Scientist: The target is a component of the glycine reductase complex from Halobacteroidaceae: MAQYLIVTDNPLVKENVELDINYCESLDEVMITTRDLVHSRYKLITHPLSGSVKPVQSPYKSIILQKIKNNKLNYKSLRIIESAITKVEQFKKNYTDRDYPKEVLKDYQTIDFSLLQSGLEKI

The starting design is a 63-residue minibinder: SEKELEKLLKKMIRILKFEKGESPEDLEDAIEFLIELLIEELGFSSERAKRAIKELIEKVENQ

A model of the two together, with the target as the first chain:
């Protein structure tokens, strides 16, 4: 049957979601772990960068993946995650030099969790 | 629900106040992020999301 995995650096997701979670310590690690999983025959269920939004405004990202039964590399997912990694590298300084107030960090965590819940409702 | 929307709006205002204090570019980036949130979470059209965020920014600038 379908097996889903969440890759996230959001502690709120880690504490509140029952699906299998691969917890990461940074946005960079989320992206790299996701790319590794796509090479391990997972496909993206959610996009690592939504729409036209700059990829590093929020320090938190949660991505849903699904294991592919036929053991074939999903080329569409690979293109998507490669593009996302490129954009994260492009804007890395803006992301890594920021001091977020605790309240703002929690706001970004809550927003990422809400987006993840919306993605989970679609599967 | 209307209560969940109010909680979301408060969080969005707090984010916008922070990002406005950082730089104009950070504010523009936060605006784009929150527009996407409204589209994905609440099903807003792009036009409606942009108007909603513009109204929040006016509140932030008036406080």

Where do they meet?

Colleague: The binder's first two helices lie against the target's helical stretch from E103 to K122 and its loops around S50–S58 and R98–P101. Every structure and outcome here is computed, not measured.

Scientist: The first round is E25Y, in binder helix 2, where the glutamate has no steady target contact. What is predicted for complex formation?

Colleague: It is essentially unaffected, so the baseline stays. The tyrosine finds no lasting partner either, which probably explains the indifference.

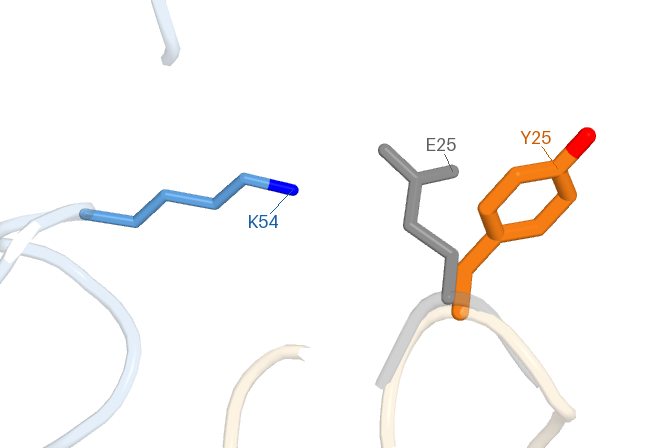
E25Y near target K54, with the old side chain gray, the new one orange and target residues blue. Only one of the repeated predictions is pictured each time, with dashes for its possible hydrogen bonds; the description keeps to bonds found in a majority of the models.

Scientist: Next is K11M+F33Y. K11, in helix 1, rests on target D107 and T110; F33, in helix 2, on Q57, S58, Y108 and I111. Is this a gain-of-binding variant?

Colleague: Yes, it is predicted to gain binding and becomes the baseline. Both residues keep the same partners. Methionine may pack more comfortably than lysine, and tyrosine's hydroxyl may suit the partly polar surroundings, but neither change can be credited alone.

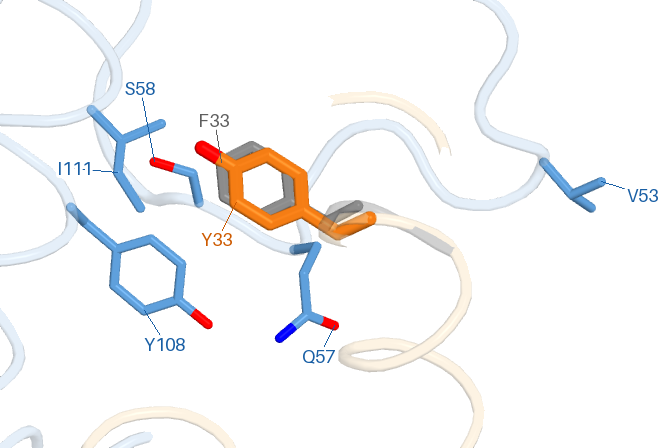
F33Y with target V53, Q57, S58, Y108 and I111.

Scientist: K7 in helix 1 has no persistent contact. Will K7M let the binder engage more strongly?

Colleague: No, the prediction is far weaker, with no reliable bound arrangement. The contacts don't explain why.

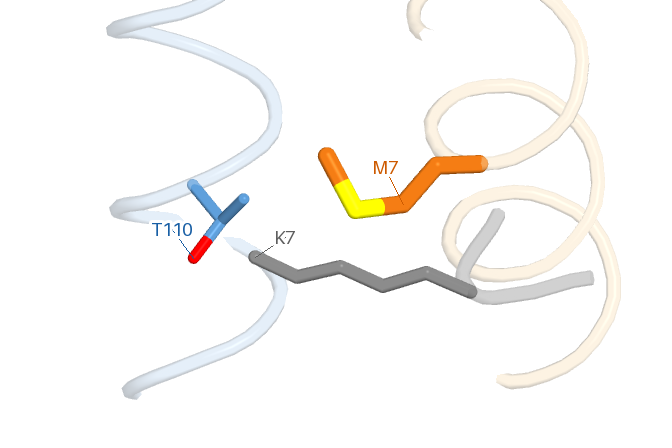
K7M near target T110.

Scientist: L37 in helix 2 packs against target I111 and L115. How does L37D affect complex formation?

Colleague: It is predicted to be strongly disfavoured, and the binder has no convincing placement. Pressing a charged carboxylate against two hydrophobic side chains is probably too costly.

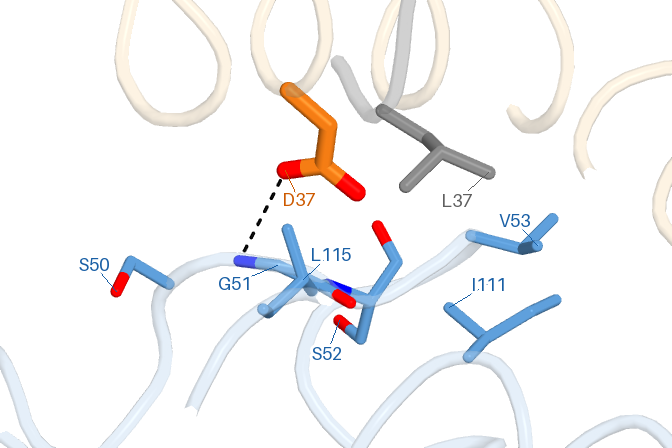
L37D with target S50–V53, I111 and L115.

Scientist: F18 in helix 1 sits against target Y100, P101 and V104. Does F18M gain binding?

Colleague: No, the predicted loss is large, and the docking becomes uncertain. Flexible methionine likely cannot replace a flat ring against tyrosine and proline.

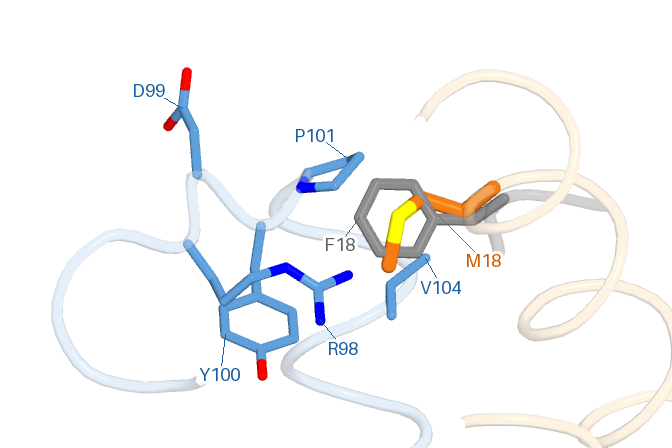
F18M with target R98–P101 and V104.

Scientist: E36 in helix 2 lies on the target's G51 and S52. Will E36H strengthen engagement?

Colleague: Yes, engagement is predicted to be stronger, and E36H joins the baseline. Histidine packs against target S50, and binder A30 now meets Q57. A mostly neutral ring may settle on this small-residue loop better than a carboxylate.

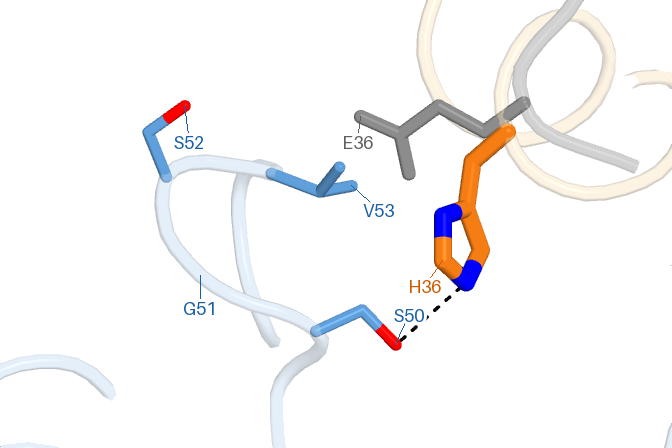
E36H with target S50, G51, S52 and V53.

Scientist: Now F18Y+E22S, both in helix 1. F18 contacts target Y100, P101 and V104, while E22 only grazes R98. What happens to complex formation?

Colleague: It is predicted to be heavily disfavoured. Y18 hydrogen-bonds to the target's D99 backbone and keeps P101 and V104, but no longer packs on Y100; S22 holds nothing steadily. The hydroxyl may shift the ring, though losing the acid near R98 could also matter.

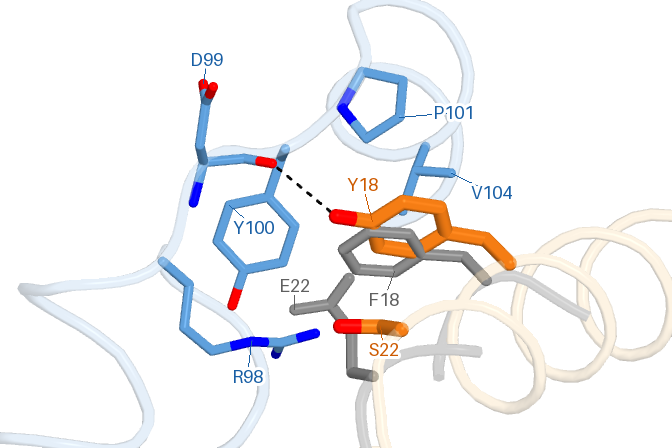
F18Y+E22S with target R98–P101 and V104.

Scientist: I15 in helix 1 leans on target D107 and Y108. Should I15A count as gaining binding?

Colleague: No, it is predicted to lose a great deal, leaving no trustworthy complex. Alanine is presumably too small to fill the space against Y108.

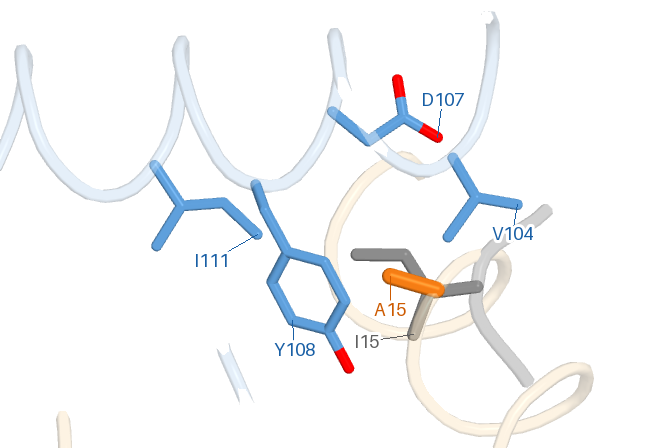
I15A with target V104, D107, Y108 and I111.

Scientist: A30 in helix 2 touches target Q57. Will A30L give a stronger hold?

Colleague: No, a much weaker one is expected. Leucine only brushes Q57 and Y108, while the binder loses its E19 hydrogen bond to Q57 and the packing of Y33 on S58 and H36 on S50. The extra bulk seems to prop the surfaces apart.

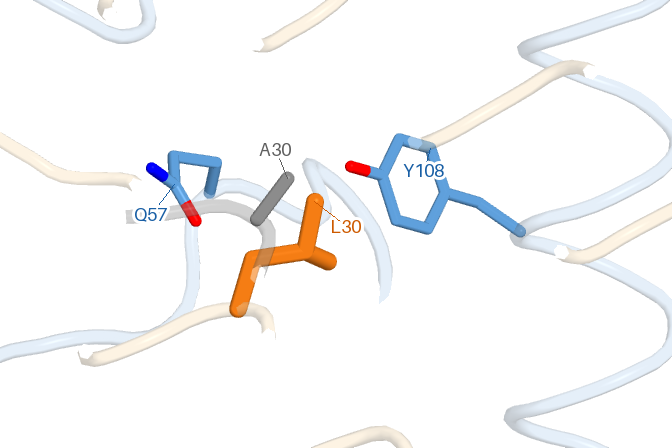
A30L with target Q57 and Y108.

Scientist: Consider E19Y+E41N. E19 in helix 1 hydrogen-bonds to target Q57 and Y108 and forms a salt bridge with R98. E41 in helix 2 packs on S114 and hydrogen-bonds to it and S118. How does complex formation fare?

Colleague: It is predicted to be disfavoured. Y19 hydrogen-bonds to Q57, Y100 and Y108 but merely packs on R98, which pairs with binder D26 instead. N41 trades the serine bonds for contact with L115, and binder Y33 leaves I111. Those losses may outweigh the gains, but either change could be responsible.

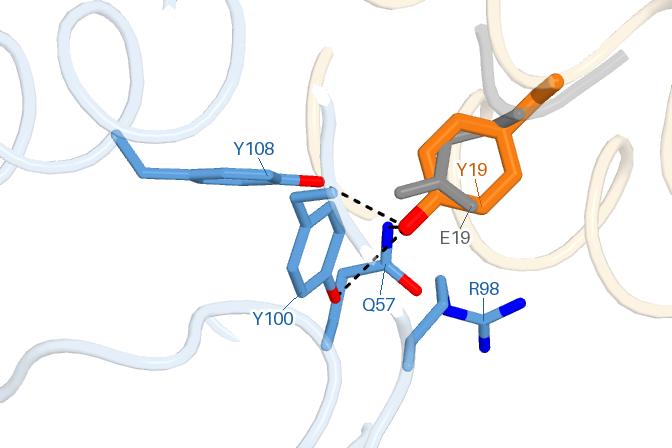
E19Y with target Q57, R98, Y100 and Y108.

Scientist: Does F18M+L37I gain binding? F18 covers target Y100, P101 and V104, and L37 covers I111 and L115.

Colleague: No, predicted binding drops sharply. Both replacements keep those partners, so the contacts explain little. F18M was already damaging alone, which leaves the effect of L37I unclear.

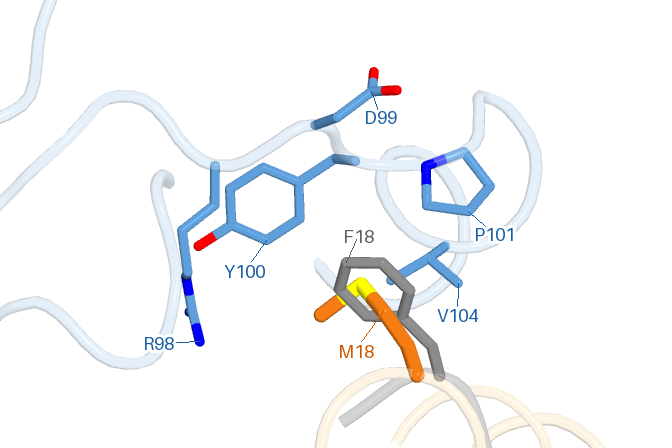
F18M with target R98–P101 and V104.

Scientist: In helix 2, D26 skims target Q57 and R98, and L34 skims I111. Will D26E+L34F engage more strongly?

Colleague: No, far less strongly in the prediction. E26 forms salt bridges with K54 and R98, and F34 still hardly reaches I111. Binder L8 and M11 gain I111, but Y33 loses both it and Y108. The larger side chains may dislodge Y33, a cost the salt bridges apparently cannot repay.

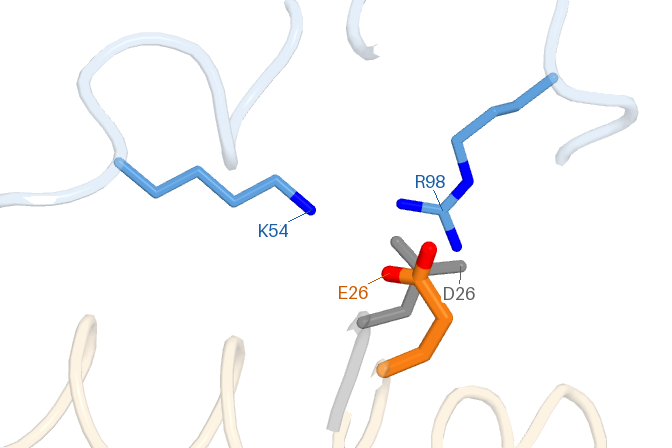
D26E with target K54 and R98.

Scientist: Then M11F+E19Y. M11 rests on target D107 and T110, and E19 bonds with Q57, Y108 and R98. What is the outlook for complex formation?

Colleague: It is predicted to be strongly disfavoured. F11 contacts D107, Y108 and I111, while Y19 makes only a hydrogen bond to R98. Binder D26 and D29 pair with R98, but F18 loses Y100 and R14 loses E103. Two new rings may shift helix 1; their separate effects are unknown.

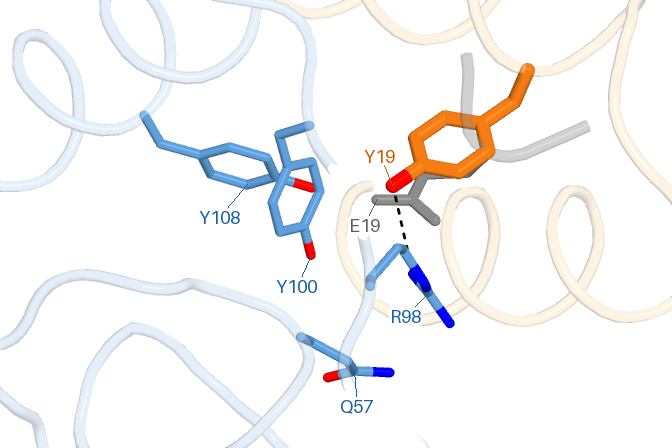
E19Y with target Q57, R98, Y100 and Y108.

Scientist: Y33 spans target Q57, S58, Y108 and I111. Is Y33I a gain-of-binding change?

Colleague: No, a large loss is predicted, with no dependable binding position. Short, branched isoleucine probably cannot bridge loop and helix as phenylalanine and tyrosine do.

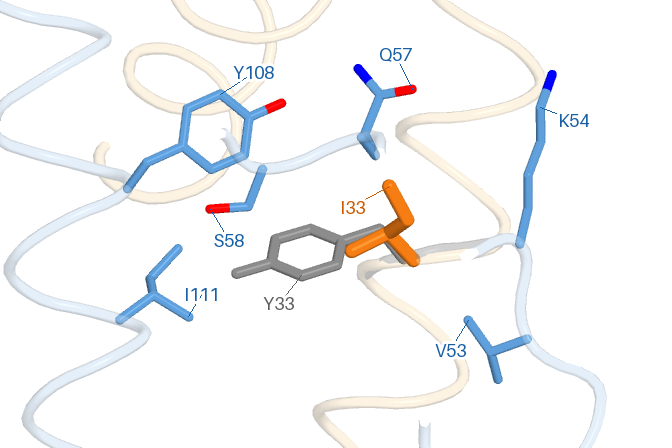
Y33I laid onto the earlier design's pose, with target V53, K54, Q57, S58, Y108 and I111.

Scientist: Will F18I, replacing the ring against target Y100, P101 and V104, tighten engagement?

Colleague: No, it is predicted to be far weaker, and no clear complex emerges. As with methionine, hydrophobicity alone seems insufficient without the ring's shape.

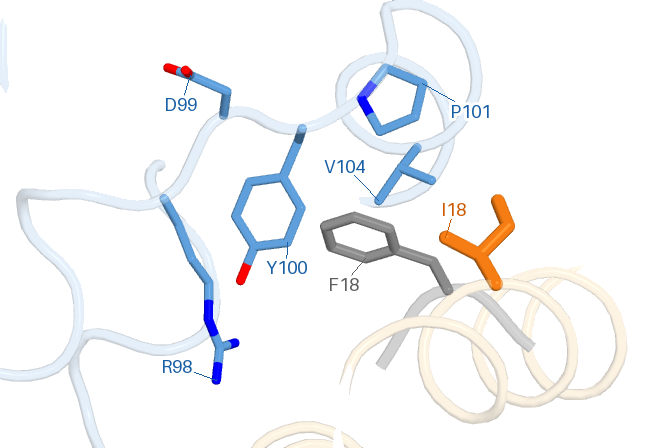
F18I with target R98–P101 and V104.

Scientist: E41 packs on target S114 and hydrogen-bonds to S114 and S118. What does E41I do to complex formation?

Colleague: It is predicted to be favoured, making this the baseline. I41 packs on S114 and L115, and binder Y33 also reaches L115, although E19 and A30 lose Q57. Covering the leucine with a nonpolar side chain is probably worth more than the exposed hydrogen bonds.

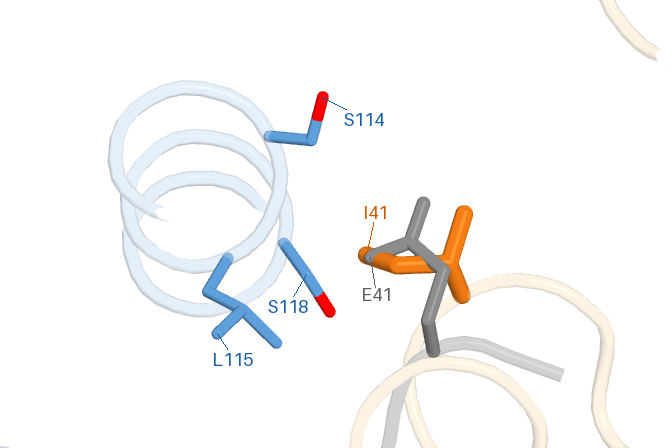
E41I with target S114, L115 and S118.

Scientist: Which design is best overall?

Colleague: K11M+F33Y+E36H+E41I, predicted to bind far better than the start, with a confidently modelled interface: SEKELEKLLKMMIRILKFEKGESPEDLEDAIEYLIHLLIEILGFSSERAKRAIKELIEKVENQ

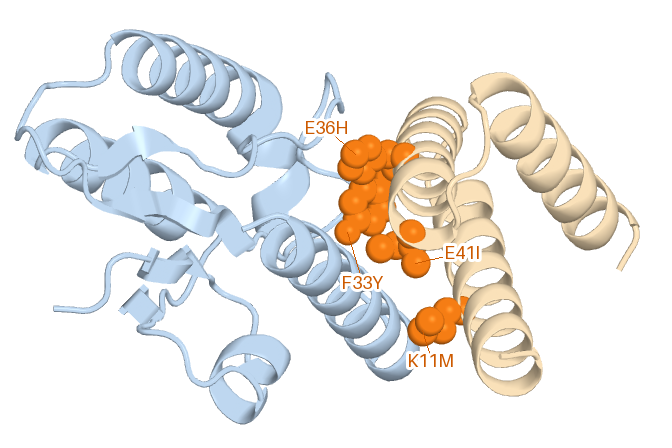
The final complex, target pale blue and binder pale orange, with side chains that differ from the start as orange spheres.

Scientist: So what does this target want from a binder?

Colleague: The predictions favour a closely fitted nonpolar core: phenylalanine at 18 against target Y100, P101 and V104, isoleucine at 15 against Y108, and an aromatic ring at 33 bridging Q57 and S58 to Y108 and I111. Leucine at 37 and isoleucine at 41 cover the target's L115 region, histidine at 36 suits the S50 loop, and methionine fits at 11. Around this core, binder R14, E19 and E40 form salt bridges with target D107, R98 and K122.

The predictions argue against removing the rings at 18 or 33, shrinking 15, putting an acid at 37 or enlarging 30. They also favour keeping K7, despite its lack of steady contact. Extra hydrogen bonds or salt bridges do not appear to make up for disturbed core packing.